User: A tyrosine on one helix of my target, an HTH araC/xylS-type domain-containing protein from Prevotellaceae, offers both a ring to pack against and a hydroxyl for hydrogen bonding. What does the surface around it want from a minibinder?

Target: MELTENIIICNASTFPHWLTEPFYSDYVGIVVCHQGTFHFCVDGTSYTTKADETVFLSKGIMLQVTESSSDLQFTLLFYHSENIRPMLGNTVVTMRLYATIYPKACHIIHTGFENMLASYARMLQALEQQEDTSPYSAYEEKLLLLAVTYRLCSIFSMSYKVAGKDMARKIEIFESLLKLIEDNYMRERSVAFYADQLCLTPKYLSVMVKSLCGNTVQQLLFKAIIRRSIFLMKNTNMSIQQISYELNFPNASTFGTFFKKHTGLSPKHYRMATE

Starting binder: MRTPKQAIMKLFNLVQVLFQFYKSSPRIDDDALRRALELLRDYIEFLVERHPDDSDDFEEILEKLEKAMADDDDLRYNFEEFYNAVRSFYDRFF

In silico complex, binder last:
């Protein structure tokens, strides 16, 4: 399933069929559960959410809804943050949001803002239904997405306020790691490289990263490679062999084994399934 | 076309969310706030164009925003004053 919309909003009455099949999501994802239960898999791990919980889904995940109760009421908002990135800045808050949300595939928490988040999604949906291409609608859309994103930043920023100075320092190091990975993952795939750049031992870095997000540094690198693989499959005419070479794999077979291990589908099967 | 009352209500809700975020997040940098205010300025400029019968009211809000943005040294304080002005404007209609 290839998703091309900038924003996707749905609820129980508009439940999209494609959510019942595994698909790769490159969206920031928010699901507010108002009633009932919602069962889903993220990167092979099963989750259940219930009333008064909010699900935050990282970019770069394999997602599948597996089961839902007959009384389920929810609001789902998926969006691309690219258009509002300049208003997010290049600062600690934006990097802390990505450091907190991105490494963990799924967060399920009670935020206290469930009704507010659902209200923003309703406003965004109303704008899309107008089919108005004027600058007026575009500015409203960006401001509403910014409001949603700022609320997420606030929620996750508040989660770390009680951690004290040591945790704040670890989050800063983790943010630097994510930037280093973004800048270097195609050429540098050893944990030792990243630890050296941060002036840390590989063991300390690995332990710290695992404690913050539940993933190893290597897993974070693999996620970056998978996201780039899928980008190339969607946005170019490159063969699987050409993608393998571009991503510095020894051959297409090695790339195929890697991709299937981390996505559940061979590259060929994945590309065909998303057409 | 939106009514002036609907436009004012939406403007206040957007400004309130932005203000609440920046009030609770003292470490976010002023560059991000300024870029958000620039987007808000563009939105209000279109409200002035789209509501000619109420353009004086939206122009007043626009002038207060531009004044708040003009002083880089006190951007957060000036944003709070702008928020209070928008709230007072909203209260006149509701």
């Amino acid at each position: 399933m290839e998703l091309t919309e900038n924003i996707i909003i749905c609820n129980a009455s508009t439940f999209p069929h494609w959510l019942t099949e595994p698909f790769y999501s490159d969206y920031v994802g928010i699901v507010v559960c108002h009633q009932g239960t919602f069962h889903f898999c993220v990167d092979g791990t099963s989750y259940t959410t219930k009333a008064d919980e909010t699900v935050f889904l990282s970019k770069g995940i394999m997602l599948q809804v597996t089961e839902s109760s007959s009384d389920l009421q929810f609001t789902l908002l998926f969006y691309h943050s690219e258009n509002i990135r300049p208003m997010l800045g290049n600062t600690v808050v934006t990097m802390r949001l990505y450091a907190t949300i991105y490494p963990k595939a799924c967060h399920i928490i009670h935020t206290g803002f469930e009704n507010m988040l659902a209200s923003y999604a309703r406003m965004l949906q109303a704008l899309e239904q107008q089919e108005d291409t004027s600058p007026y609608s575009a500015y409203e859309e960006k401001l509403l997405l910014l409001a949603v994103t700022y609320r997420l930043c606030s929620i996750f920023s508040m989660s770390y306020k009680v951690a004290g100075k040591d945790m704040a320092r670890k989050i800063e190091i983790f943010e630097s790691l994510l930037k280093l990975i973004e800048d270097n993952y195609m050429r540098e795939r050893s944990v030792a490289f990243y630890a050296d750049q941060l002036c840390l031992t590989p063991k300390y870095l690995s332990v710290m990263v695992k404690s913050l997000c539940g993933n190893t540094v290597q897993q974070l690198l693999f996620k970056a490679i998978i996201r780039r693989s899928i980008f190339l499959m969607k946005n170019t005419n490159m063969s699987i062999q050409q993608i393998s070479y571009e991503l510095n794999f020894p051959n297409a077979s090695t790339f195929g084994t890697f991709f299937k291990k981390h996505t559940g589908l061979s590259p060929k099967h994945y590309r065909m399934a998303t057409e | 076309m939106r009514t002036p009352k609907q436009a004012i209500m939406k403007l206040f809700n957007l400004v309130q969310v932005l203000f609440q975020f920046y009030k609770s997040s003292p470490r976010i940098d002023d560059d991000a706030l300024r870029r958000a205010l620039e987007l808000l300025r563009d939105y209000i400029e279109f409200l002035v164009e789209r509501h000619p019968d109420d353009s004086d009211d939206f122009e007043e809000i626009l002038e207060k925003l531009e004044k708040a943005m003009a002083d880089d040294d006190d951007l957060r304080y000036n944003f709070e004053e702008f928020y209070n002005a928008v709230r007072s404007f909203y209260d006149r209609f509701f």

Expert: That is target Y150, which meets binder helix 1. Binder helix 2 runs past target M87, L143, Y139 and Y136. Every structure and outcome here is computed, with nothing measured. Each mutant is compared with the template, the best design so far.

User: Binder R50, on helix 2, rests against target Y136. Does the R50F mutant bind more tightly than the template?

Expert: No, less tightly, by prediction. It has no reliable placement on the target, so contacts cannot explain why.

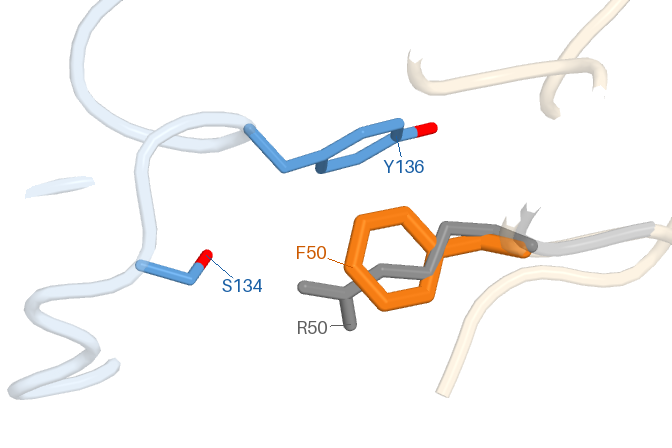
R50F near target S134 and Y136, with the old side chain gray, the new one orange and target residues blue. These views use one predicted model apiece and draw its polar contacts as dashes; only those that persist from model to model count as bonds in the text.

User: Binder loop residue R2 touches target Y136 and pairs with E140, while V17 on helix 1 meets target Y120 and A147. Will R2K with V17L let the binder engage more strongly?

Expert: No, less strongly in the model, and the binding arrangement is uncertain. Lysine's shorter reach or leucine's extra bulk could be responsible.

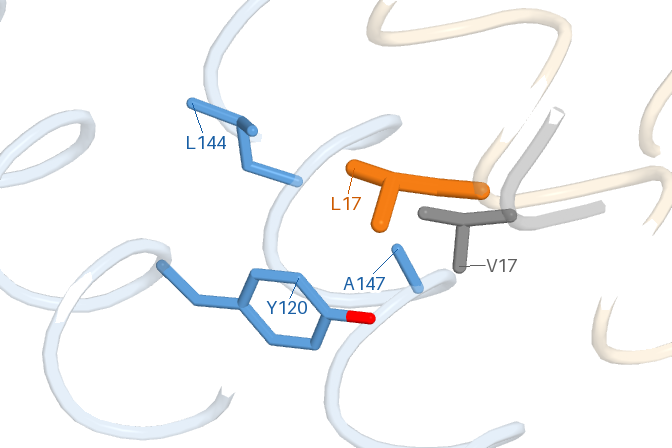
V17L beside target Y120, L144 and A147.

User: Binder F93, on helix 4, makes no lasting target contact. How does F93L look for binding?

Expert: Promising: predicted binding improves, and this mutant becomes the template. L93 makes no lasting contact either, but binder L40 now meets target L143, so the effect may be indirect, through packing among the binder's helices.

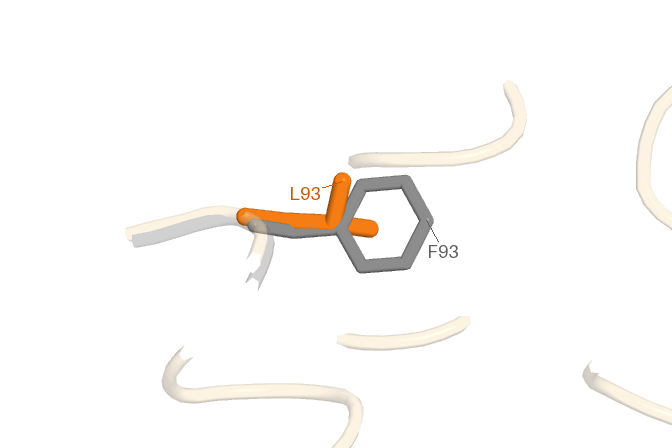
F93L, with no target residue near enough to draw.

User: Binder Q20, on helix 1, has no consistent partner, and R50 now only grazes target P135 and Y136. Judge Q20E with R50Y: does binding drop?

Expert: Yes, predicted binding drops. E20 only brushes target R151, while binder Y50 and Y43 settle against target Y136. These added contacts do not explain the decline.

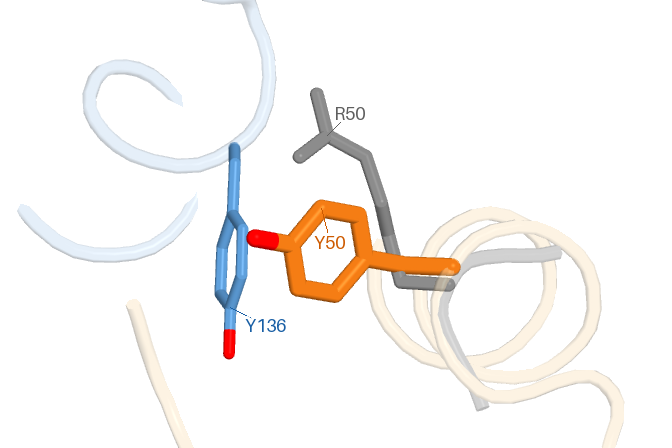
R50Y, from the double mutant, beside target Y136.

User: Does R50Y alone, replacing that same light touch on target P135 and Y136, bind more tightly?

Expert: No, it is predicted to bind less tightly. Binder Y50 and Y43 again meet target Y136, but binder L18 loses target Y150. Both aromatic replacements at position 50 fare worse, suggesting that a flexible, charged side chain suits this edge.

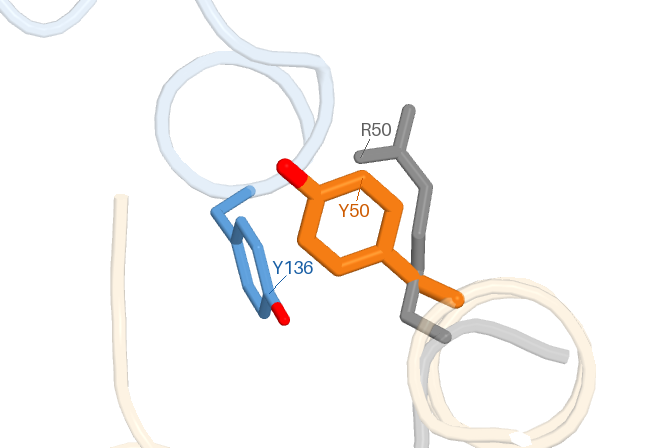
R50Y alone beside target Y136.

User: Binder F46, on helix 2, lies against target P135, Y136 and Y139. Will F46Q let the binder engage more strongly?

Expert: Yes, more strongly as modelled, so F46Q joins the template. Glutamine keeps those neighbors. Salt bridges appear from binder K10 to target E140 and from binder R50 to target D132, while binder Y43 gains target Y136 but loses its hydrogen bond to E140. A slimmer, polar side chain may let nearby residues settle better.

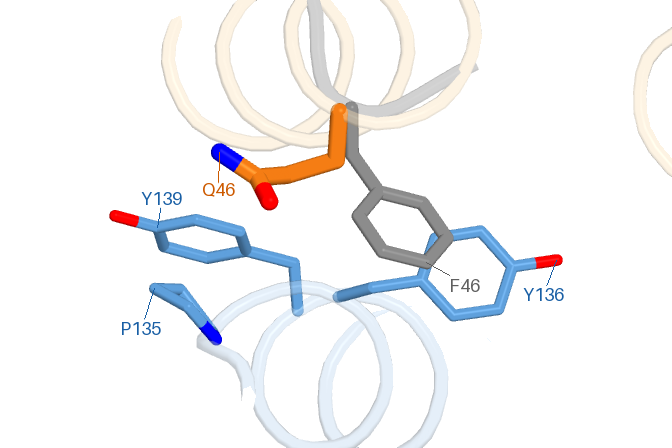
F46Q among target P135, Y136 and Y139.

User: Binder loop residue D29 skims target G89 and N90, and L47 on helix 2 contacts target Y136. How does D29Y with L47Y look?

Expert: Very poor; predicted binding deteriorates sharply, and no dependable complex emerges. Either new ring might crowd its surroundings, but their effects cannot be separated.

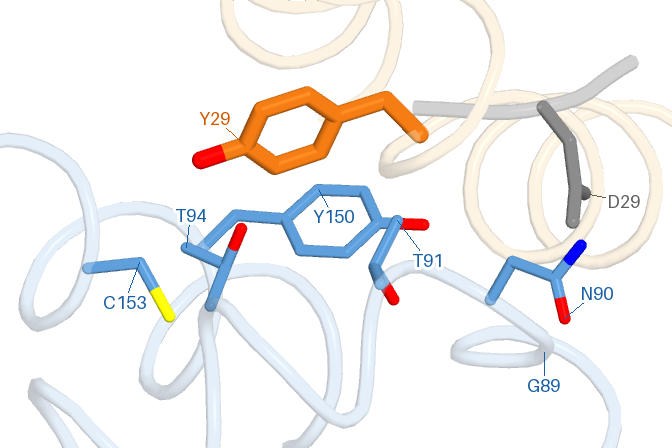
D29Y near target G89, N90 and T91.

User: Binder A32, on helix 2, sits against target M87. Judge A32F: does binding drop?

Expert: Yes, computed binding drops steeply, leaving the binder's position unresolved. A phenyl ring probably cannot fit where alanine approaches the target so closely.

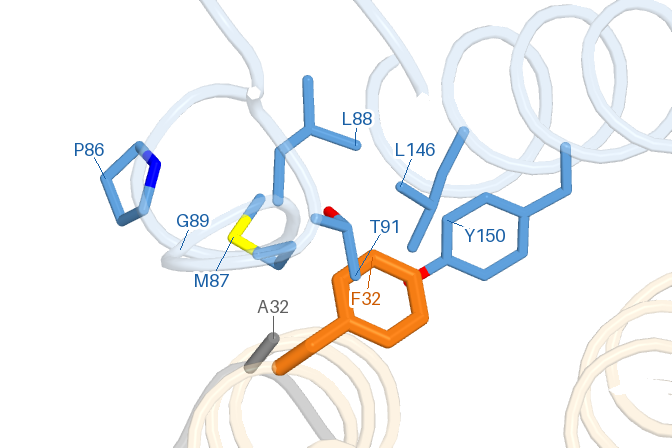
A32F near target P86, M87 and G89.

User: Binder L18, on helix 1, touches target L146 and Y150. Does the L18Y mutant bind more tightly?

Expert: No, it is expected to bind far less tightly. Its contacts are uncertain, but this nonpolar patch likely accommodates neither tyrosine's length nor its hydroxyl.

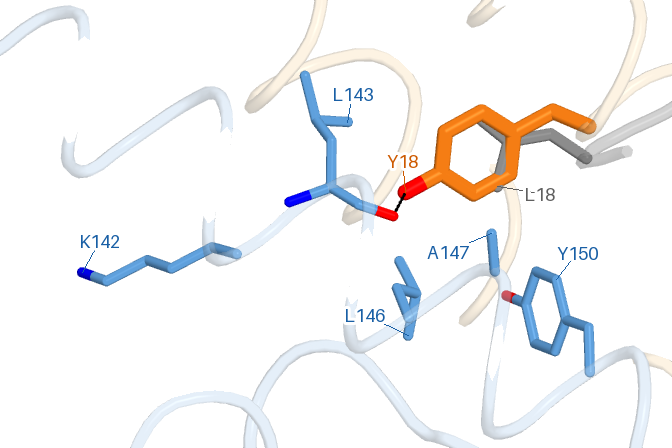
L18Y near target L143, L146 and Y150.

User: On binder helix 2, L39 contacts target M87, Y139, K142 and L143, and Y43 contacts target Y136, Y139, E140 and L143. Will L39I with Y43S strengthen engagement?

Expert: No, modelled engagement is much weaker, without a trustworthy arrangement. Serine removes a broad packing surface, and isoleucine branches closer to the backbone; either could spoil the fit.

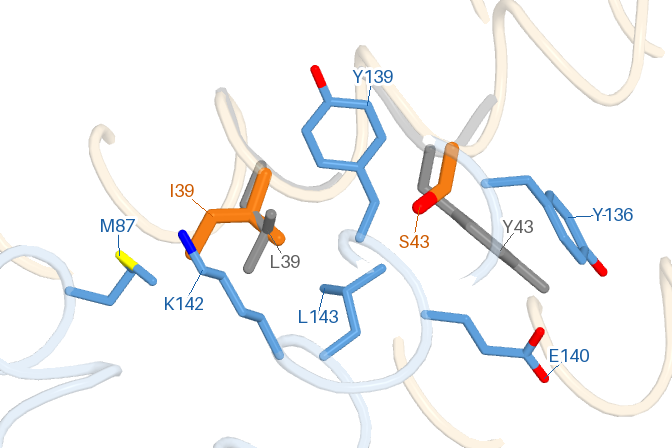
L39I and Y43S near target M87, Y139, E140 and L143.

User: Binder L14, on helix 1, nestles against target L143 and L144. How does L14R look?

Expert: Very poor; computed binding deteriorates greatly, with no clear placement. Burying a charge against those leucines is the likely cost.

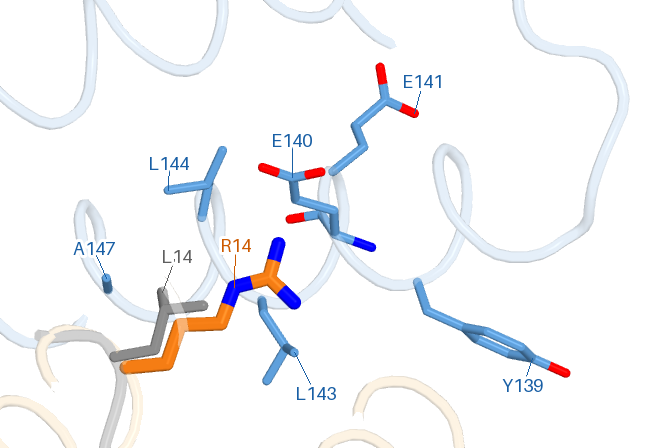
L14R near target E140, L143 and L144.

User: Binder F21, on helix 1, meets target Y150 and C153, while loop residue D29 skims target G89 and N90. Judge F21L with D29N: does binding drop?

Expert: Yes, predicted binding falls a long way, and the new contacts are unresolved. Losing the aromatic ring beside target Y150 is a plausible cause, though D29N may contribute.

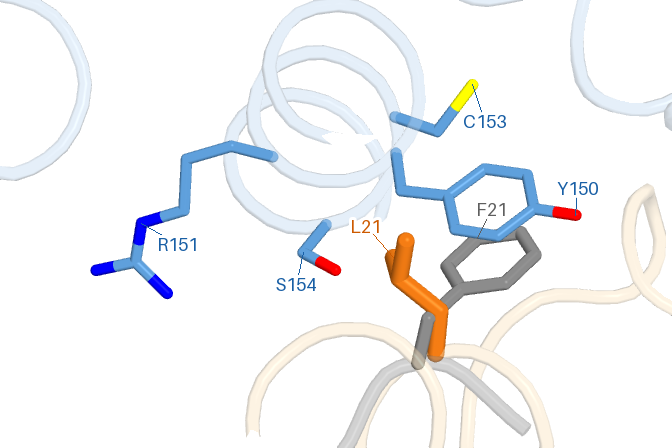
F21L near target Y150, C153 and S154.

User: Binder L39 lies among target M87, Y139, K142 and L143. Does the L39Y mutant bind more tightly?

Expert: No, far less tightly in the prediction, which finds no convincing fit. This enclosed spot seems sized for leucine, consistent with the earlier mutant containing L39I.

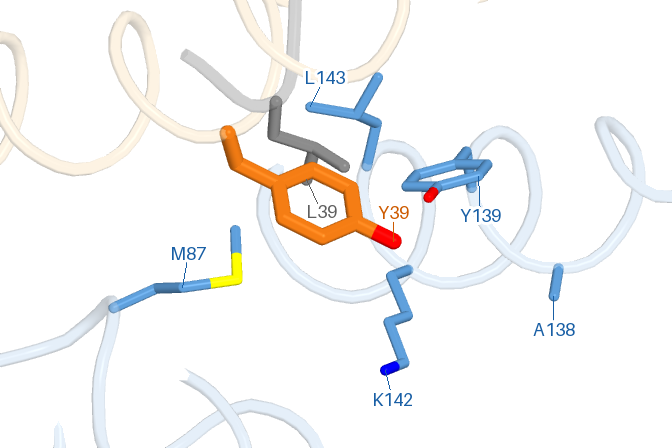
L39Y among target M87, Y139, K142 and L143.

User: Binder Q46 touches target P135, Y136 and Y139. Will Q46I let the binder engage more strongly?

Expert: No, less strongly, as computed. I46 keeps target Y136 and Y139 but loses P135. Binder Y43 regains its hydrogen bond to target E140, yet binder K10 stops packing there, and binder R50 loses target D132 and Y136. Since glutamine outperforms both isoleucine and phenylalanine, polarity may matter here.

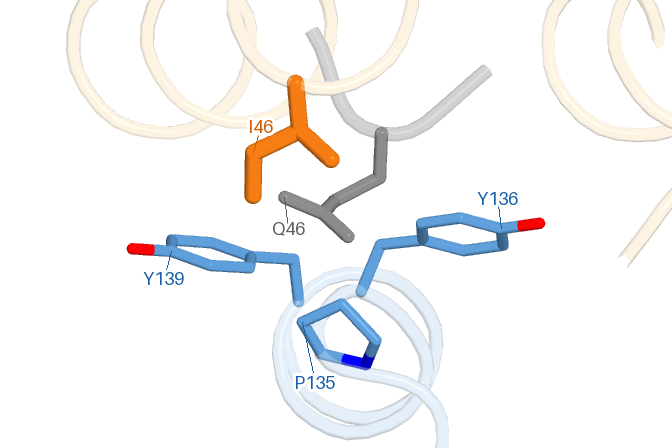
Q46I beside target P135, Y136 and Y139.

User: Binder K10, on helix 1, forms a salt bridge with target E140, and D42 on helix 2 leans on target Y139. How does K10L with D42G look?

Expert: Promising: predicted binding improves, and both replacements enter the template. L10 meets target M123, while G42 only grazes target Y139. Binder L18 trades target L146 for A147, binder I28 reaches target N90, and binder Y43 hydrogen-bonds to target E140. Binder V17 and L47 lose target Y120 and Y136, respectively. New nonpolar packing may outweigh the lost salt bridge, but neither replacement can be credited alone.

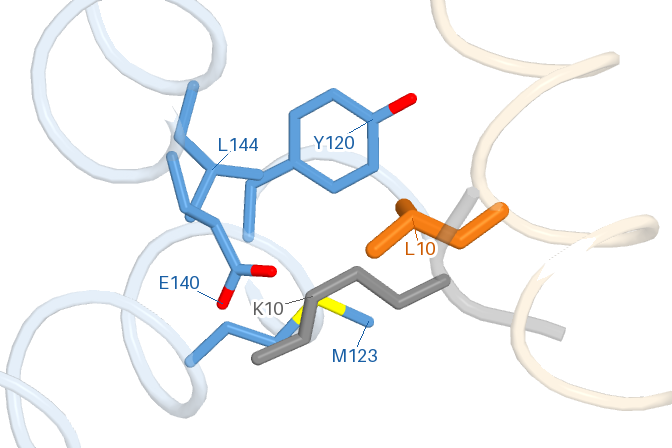
K10L near target Y120, M123, E140 and L144.

User: Binder L14 now touches target Y120, L143 and L144, and binder F21 touches target T91, Y150 and C153. Judge L14T with F21R: does binding drop?

Expert: Yes, modelled binding drops heavily, with no reliable geometry. Both replacements put polar groups at hydrophobic contacts, a likely liability given the earlier mutants at these positions.

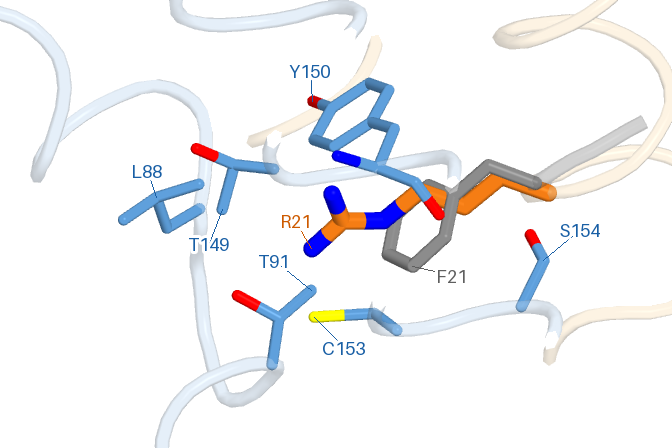
F21R near target T91, Y150 and C153.

User: Binder Y22, on helix 1, lies against target Y150 and hydrogen-bonds to it and to the M87 backbone. Binder A32 also touches target M87. Does Y22R with A32S bind more tightly?

Expert: No, about as tightly by prediction, so the template stays. R22 has no lasting target contact, while S32 keeps target M87 and hydrogen-bonds to the backbone of P86 and G89. The binder shifts: its M1 reaches target Y136, and its R2 trades a hydrogen bond to Y136 for contact with target M123. Binder L10 and V17 lose target M123 and A147, respectively. Gains and losses may cancel.

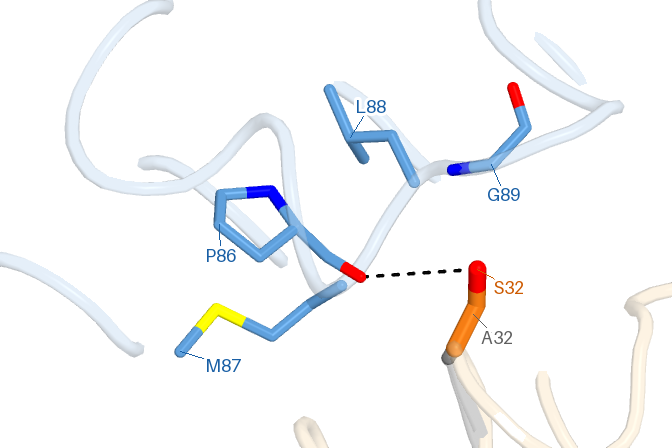
A32S beside target P86, M87, L88 and G89.

User: Which design is best overall?

Expert: The one carrying K10L, D42G, F46Q and F93L. It is predicted to bind far better than the start, with a confidently modelled interface.

Its sequence: MRTPKQAIMLLFNLVQVLFQFYKSSPRIDDDALRRALELLRGYIEQLVERHPDDSDDFEEILEKLEKAMADDDDLRYNFEEFYNAVRSFYDRLF

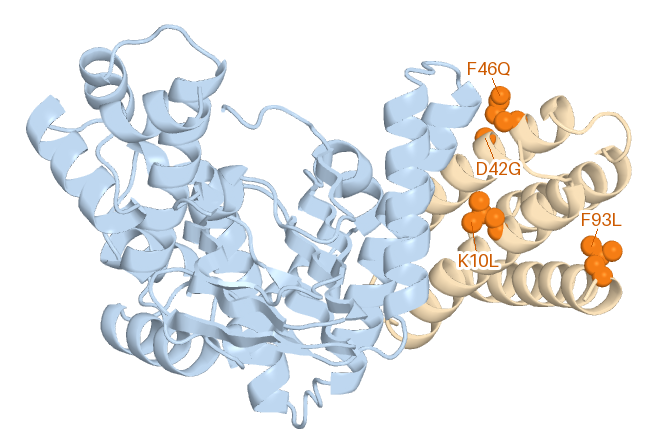
The whole final complex, with the target pale blue, the binder pale orange and side chains that differ from the start as orange spheres.

User: What does this target want from a binder?

Expert: The predictions favor a closely fitted hydrophobic center: binder leucines at 14, 18 and 39 against target M87, L143, L144, A147 and Y150. They also favor keeping binder F21 by target Y150 and binder Y43 by target Y139 and E140, although that evidence comes from paired replacements.

Around the center, they favor a small residue at binder position 32, glutamine at 46 and arginine at 50. Leucine at 10 and glycine at 42 help as a pair, and leucine at 93 helps from outside the interface. Binder Y22 appears replaceable, at least alongside A32S.

They argue against a charge at binder position 14, aromatic rings at 18, 32, 39 or 50, and isoleucine or phenylalanine at 46.